# Shaping a nanobody around a loop serine on a cupin

A serine in one of the target's loops meets hydrogen bonds from both CDR1 and CDR3 of our starting nanobody. That target is a cupin from Caballeronia, and the sequence may cover just one domain. All structures and binding effects here come from computation, not from laboratory measurement.

Target: MVKLFRLSLRLMLSGVLLGSITPNQASAQDAAVAAPKAEQKVLLDNDKVRVVDNRFEPGTELENASRGYRVARALKGGTLIRIYANGKKETIEWKTGEVKYLEPSDPFKLRNVGKTEVVVYVVNLK

Starting nanobody: QVQLVESGGGLVQAGGSLRLSCAASGRTFSNFDMGWFRQAPGKEREFVAVVRGFGGRTDYAHSVKGRFTISRDNAKNTVYLQMNSLKPEDTAVYYCAVGGYRFTPDRVLYWGQGTQVTVSS

Predicted complex (target, then binder):
């Protein structure tokens, strides 16, 4: 009883220490790994514009992409973050119904860090 | 781990043609802008051509317009530069680049190692 308890406790403590370091490493590596993809639906695509609905369930993201001039409206507002390739992050708040004109930027991932779905209607100018 | 690997450089006589290729790996770049810069000895790295991820539009440096054609194959994650009517002043190291809408050296995300193009008289 006592020998098994002491042996189990030592193995558990060693496993916990390695586990604590490993979860911190895994969390950093998981943050670098692509999150589940948000849904993009193309509504209209012609020689002048491409119109999409971007639907972000919590924790989902759109990949890095070249971004030109566009007009966007939040159909369901919330909090998104832009994640640039160099690790820089910007928080983008959307109020439901808000309209923004967006200028070209460096490529970024766009991730929903909130607890509710965010839906953004985007008119990409060609 | 992103890598850009150029190929197709070499020695060619003036008036000749070369086709450069750049195979990208480590992730897909279909929605990124891809293109080419070049650097002659003693000169700054300069823009040559870009093909946009969104819409597929192309743009060229004035010095190569009408002679060079950029294209991409998204299924192969590859960008190409067809160089026709080559001149000695086209002699340079050609670099593949991946970036965004403002396609300038300071905003390029990934560079290739470069491939030498030498145009002899």
């Amino acid at each position: 009883m006592v020998k098994l308890f002491r042996l189990s406790l030592r193995l558990m403590l060693s496993g916990v220490l390695l586990g604590s370091i490993t979860p911190n490493q895994a969390s950093a590596q998981d943050a670098a790994v692509a999150a589940p993809k948000a849904e993009q639906k193309v509504l209209l695509d012609n020689d002048k514009v491409r119109v999409v609905d971007n639907r972000f369930e919590p924790g989902t993201e759109l990949e890095n992409a070249s971004r030109g001039y566009r007009v966007a409206r939040a159909l369901k507002g919330g909090t998104l973050i832009r994640i640039y390739a160099n690790g820089k992050k910007e928080t983008i708040e959307w109020k439901t119904g808000e309209v923004k004109y967006l200028e070209p930027s460096d490529p970024f991932k766009l991730r929903n860090v909130g607890k509710t779905e965010v839906v953004v209607y985007v008119v990409n100018l060609k | 781990q992103v890598q850009l690997v150029e190929s197709g450089g070499g020695l060619v006589q003036a008036g000749g043609s070369l086709r450069l290729s750049c195979a990208a790996s480590g992730r897909t770049f279909s929605n990124f802008d891809m293109g080419w810069f070049r650097q002659a000895p003693g000169k700054e790295r300069e823009f040559v051509a870009v093909v946009r991820g969104f819409g597929g539009r192309t743009d060229y440096a004035h010095s190569v317009k009408g002679r060079f054609t950029i294209s991409r194959d998204n299924a192969k994650n590859t960008v190409y530069l067809q160089m026709n009517s080559l001149k000695p002043e086209d002699t340079a190291v050609y670099y593949c680049a991946v970036g965004g809408y403002r396609f300038t050296p300071d905003r390029v995300l990934y560079w290739g190692q470069g491939t030498q193009v030498t145009v002899s008289s």

Numbering runs sequentially along each chain, making that serine S66. Every change is to the nanobody, and each step is compared with the current lead, the best design so far.

## 1. Can isoleucine stand in for Y101?

Y101→I replaces a CDR3 tyrosine that lies against the target's R67, G68 and P104, with a backbone hydrogen bond to S66.

Result: Predicted binding is sharply reduced, and no reliable pose emerges. A short, branched side chain probably cannot cover the surface that the flat ring does.

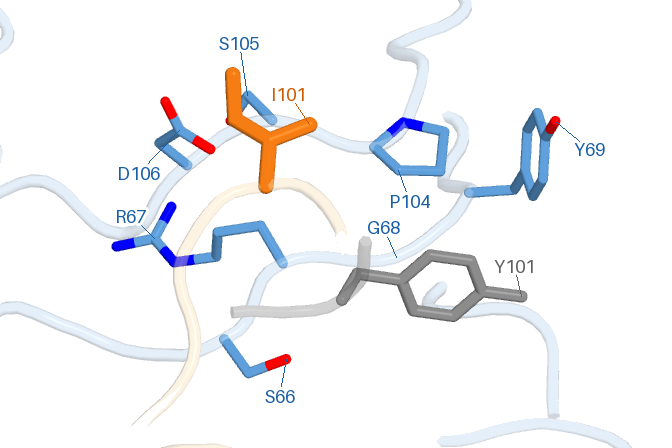
Y101→I laid onto the earlier pose near S66, R67, G68 and P104, with the old side chain gray, the new one orange and target residues blue. Each close-up shows one of several predicted models, with close polar atoms joined by dashes; the discussion ignores those that don't recur across predictions.

## 2. What about aspartate there?

Y101→D puts a negative charge in place of the ring beside the target's R67.

Result: The change is predicted to destabilize the complex severely, leaving its geometry uncertain. Any attraction to the arginine seems unable to replace aromatic packing.

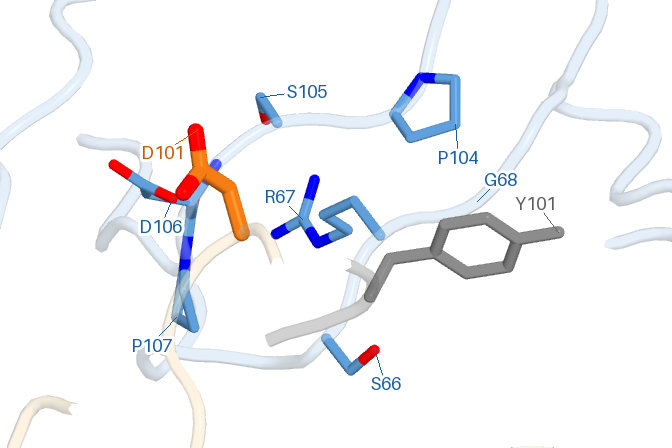
Y101→D laid onto the earlier pose near target S66, R67, G68 and P104.

## 3. What does a hydroxyl do at position 32?

F32→Y extends a CDR1 ring that rests on the target's A65 and P107.

Result: Predicted binding is essentially unchanged, so the lead stays. Y32 keeps P107 and trades A65 for packing and a hydrogen bond with N64, apparently an even exchange.

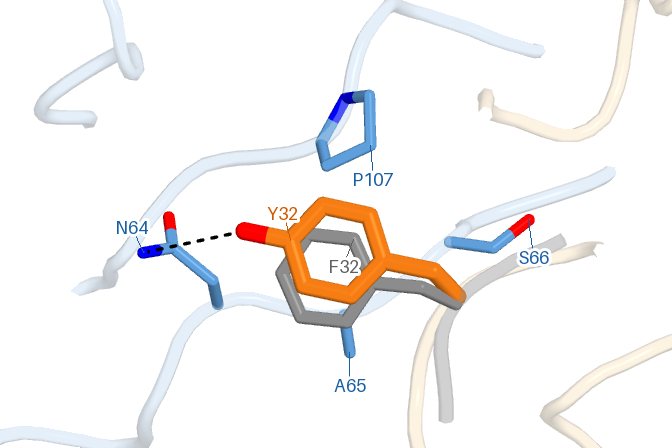
F32→Y with target N64, A65, S66 and P107.

## 4. How do leucines fare in CDR1 and CDR2?

F32→L/R57→L removes the ring on the target's A65 and P107, along with a CDR2 arginine that grazes K126.

Result: By the model, this variant is far less likely to bind. It has no dependable pose, and either change could be responsible.

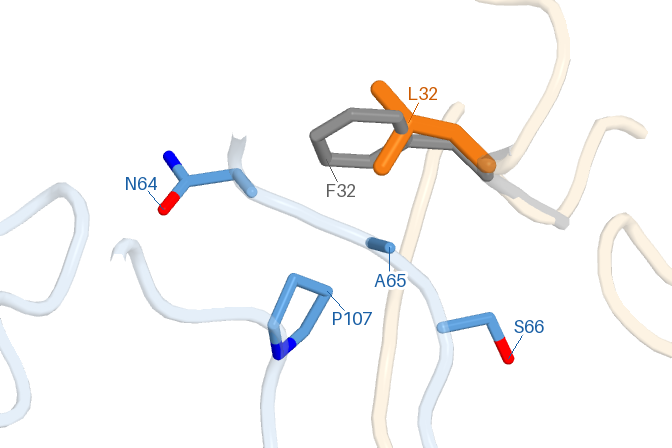
F32→L laid onto the earlier pose near target N64, A65, S66 and P107.

## 5. Does T28 matter?

T28→A trims a CDR1 threonine that only brushes the target's E63.

Result: The change is predicted to impair binding, and the pose becomes uncertain. Such a faint contact does not explain the loss.

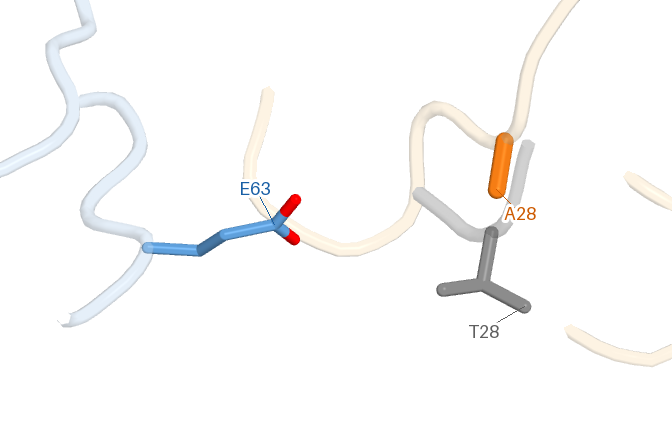
T28→A beside target E63.

## 6. Can G100 take a charge?

G100→D adds a side chain in CDR3, where glycine lightly touches the target's S66 and P107.

Result: Predicted binding is greatly reduced, with no convincing pose. Aspartate may crowd this spot, and the target's nearby D106 could repel it.

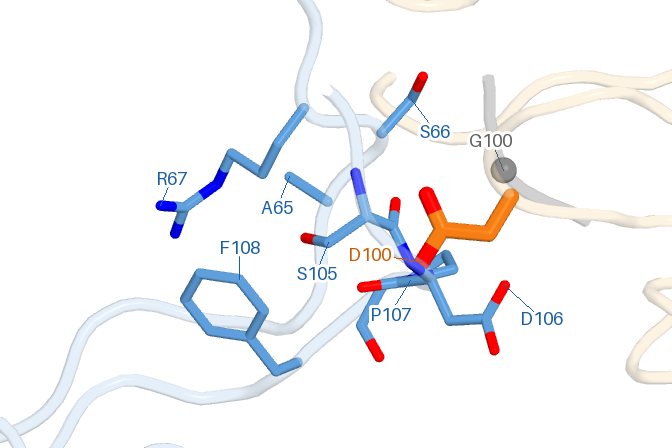
G100→D laid onto the earlier pose near target S66, D106 and P107.

## 7. What do two hydroxyls do together?

F32→Y/G100→S alters the ring on the target's A65 and P107 and the glycine beside S66 and P107.

Result: The pair is predicted to destabilize the complex badly, and the model cannot place it reliably. Since F32→Y alone makes little difference, suspicion falls on the serine or the combination.

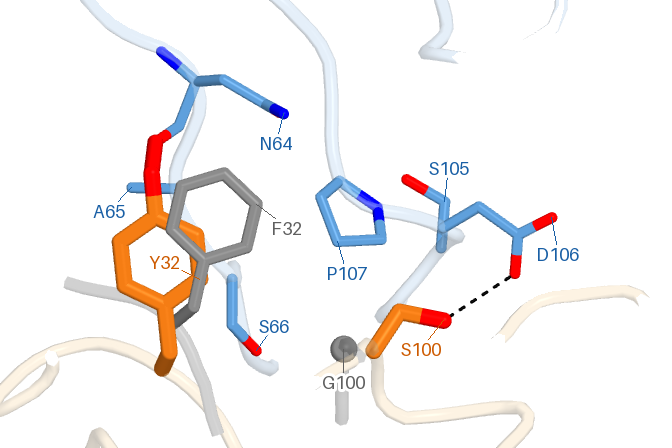
F32→Y/G100→S with target N64, A65, S66 and P107.

## 8. What happens without the charges at 33 and 102?

D33→A/R102→V replaces a CDR1 aspartate that hydrogen-bonds to the target's S66 and a CDR3 arginine that skims P104.

Result: Predicted binding is improved, and this becomes the current lead. A33 only grazes S66, while V102 stays in light contact with P104. Shedding charges may make these surfaces cheaper to bury, but neither change can be credited separately.

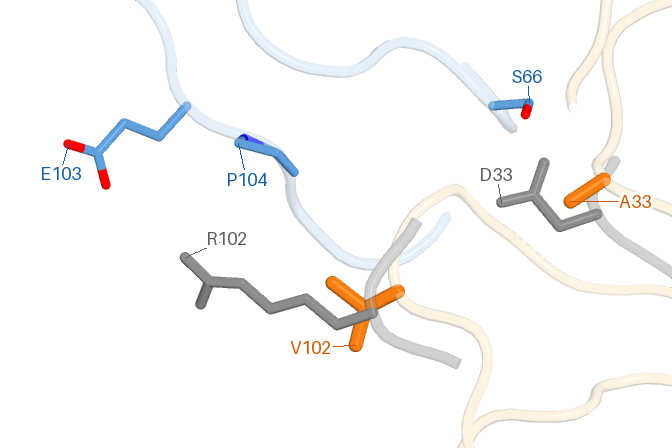
D33→A/R102→V with target S66, E103 and P104.

## 9. How does leucine alone fare at 32?

F32→L removes a ring that, in the current lead, lies against the target's E63 and A65.

Result: The variant is less likely to bind, by the model. L32 contacts A65 and P107, but probably covers the loop less well than a ring.

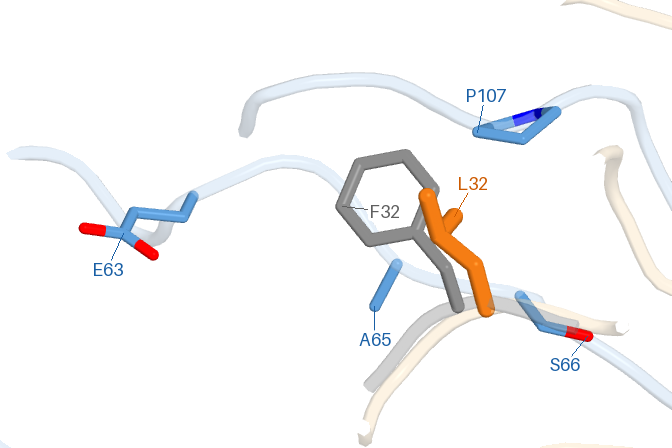
F32→L with target E63, A65, S66 and P107.

## 10. What about isoleucine at 32 and glutamine at 109?

F32→I/L109→Q swaps out both the ring on the target's E63 and A65 and a CDR3 leucine resting on P107.

Result: The pair is predicted to impair binding heavily, and no trustworthy pose remains. Both changes plausibly weaken hydrophobic packing, though their effects cannot be separated.

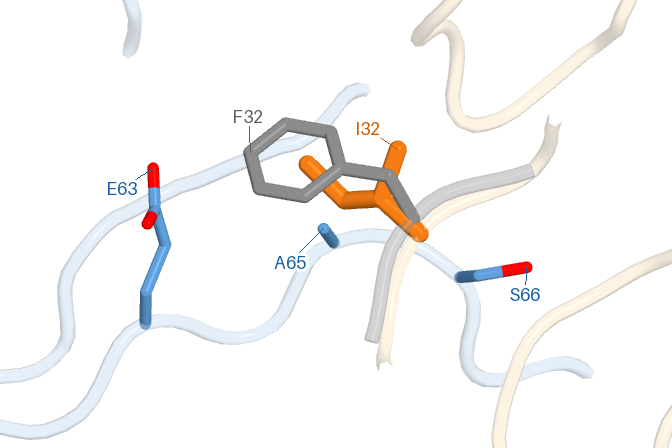
F32→I laid onto the earlier pose near target E63, A65 and S66.

## 11. Does lysine suit position 32?

F32→K puts a positive charge where the ring meets the target's acidic E63 and nonpolar A65.

Result: Predicted binding is drastically reduced, without a settled pose. As at 101, an opposite charge nearby seems a poor substitute for an aromatic face.

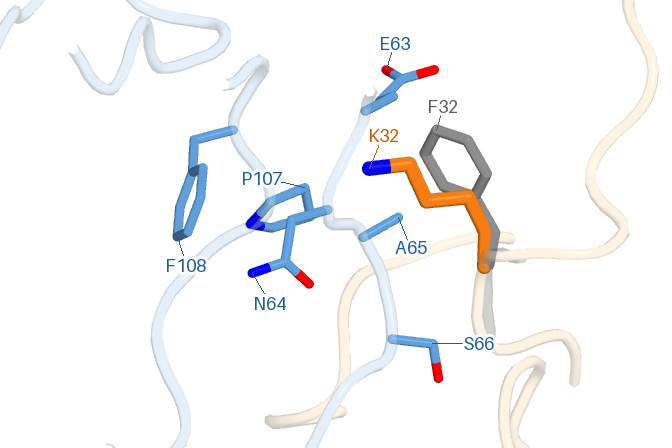
F32→K laid onto the earlier pose near target E63, A65 and P107.

## 12. What does a hydroxyl do at position 54?

F54→Y modifies a CDR2 ring lying against R50, on a strand of the target.

Result: The change is predicted to stabilize the complex and joins the lead. Y54 still rests on R50, and elsewhere the nanobody's N31 gains a hydrogen bond to the target's E63. Tyrosine may suit this polar setting better, or slightly reseat the nanobody.

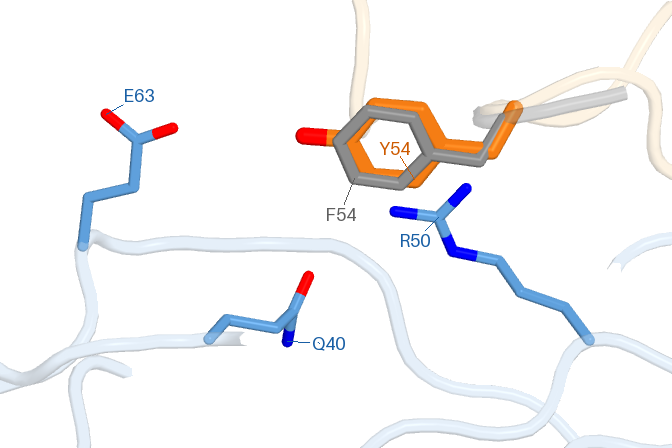
F54→Y with target Q40, R50 and E63.

## 13. Is there room for a ring at 55?

G55→Y adds bulk in CDR2, where glycine just reaches the target's K126.

Result: Predicted binding is reduced, so the lead stays. Y55 lies against R50, N124 and K126 and hydrogen-bonds to N124, but CDR1 rearranges. The nanobody's R27 gains a salt bridge to E63, and F32 moves from N64 to E63. N31 gains a backbone hydrogen bond to S66 while losing its E63 bond and A65 packing. The added contacts may come at the cost of overall fit.

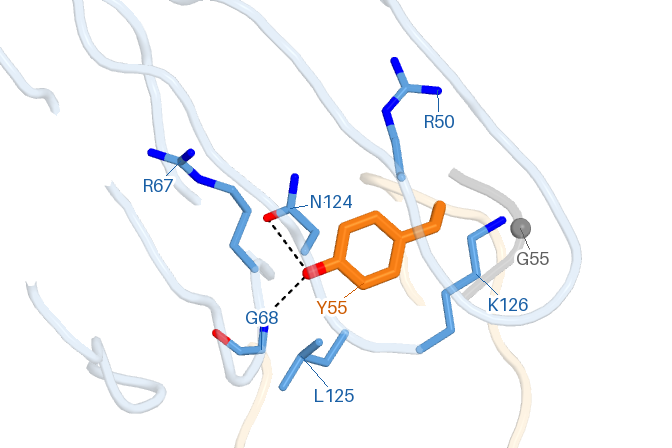
G55→Y with target R50, N124 and K126.

## 14. What does a methyl group do at 53?

G53→A changes a CDR2 glycine with no consistent target contact.

Result: By the model, this variant is more likely to bind, and it takes the lead. A53 only brushes the target's S66, so contacts explain little. Alanine may steady the loop by limiting backbone freedom.

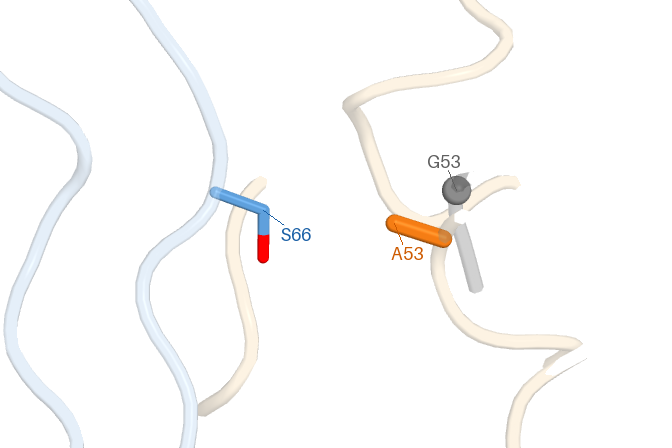
G53→A beside target S66.

## 15. How does serine alone fare at 100?

G100→S places a small polar side chain on the glycine that grazes the target's S66 and P107.

Result: The change is predicted to impair binding and is not kept. S100 presses against P107. Together with the aspartate result, this suggests limited room or a backbone shape that needs glycine.

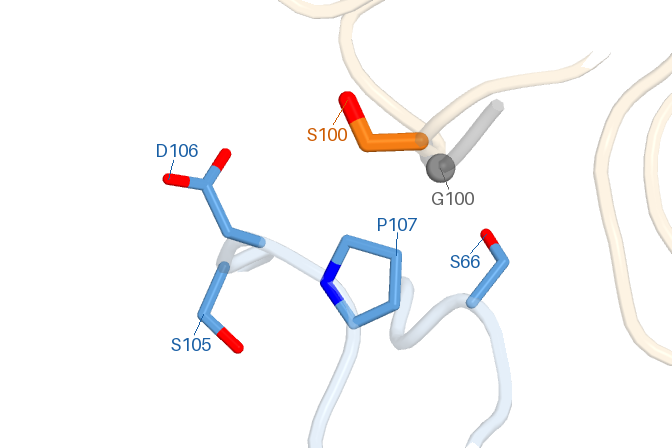
G100→S with target S66, D106 and P107.

## What this target wants

The best design comes from step 14 and carries D33→A/G53→A/F54→Y/R102→V. Its predicted binding is greatly improved over the start, with moderate confidence in the modelled interface.

Final nanobody: QVQLVESGGGLVQAGGSLRLSCAASGRTFSNFAMGWFRQAPGKEREFVAVVRAYGGRTDYAHSVKGRFTISRDNAKNTVYLQMNSLKPEDTAVYYCAVGGYVFTPDRVLYWGQGTQVTVSS

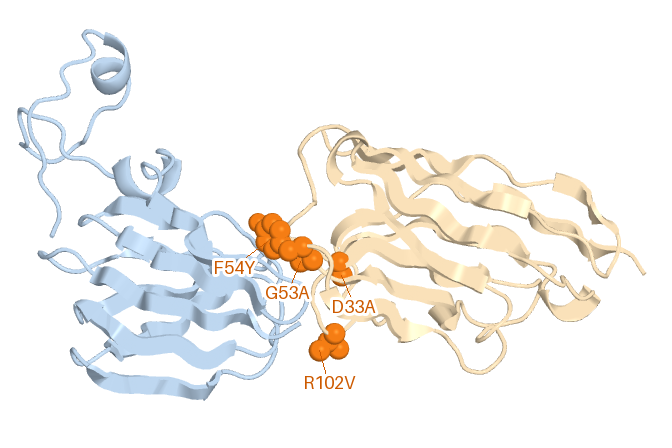
The final complex, with the target pale blue, the nanobody pale orange and side chains that differ from the start as orange spheres.

The predictions favor aromatic rings at three nanobody positions: phenylalanine or tyrosine at 32 against the target's N64, A65 and P107, tyrosine at 54 on R50, and tyrosine at 101 over G68, Y69 and P104.

Around those rings, the nanobody's N31 and Y101 hold the target's S66 through backbone hydrogen bonds, and Y54 and R57 hydrogen-bond to K126. The nanobody's R107 forms a salt bridge with D106, while L109 covers P107. These contacts describe the model, and their individual worth remains untested.

The predictions also favor alanine at 53, the pairing of A33 with V102, and keeping T28, G55 and G100. They argue against aliphatic or charged replacements at 32 and 101, a bulky ring at 55, and even a small side chain like serine at 100.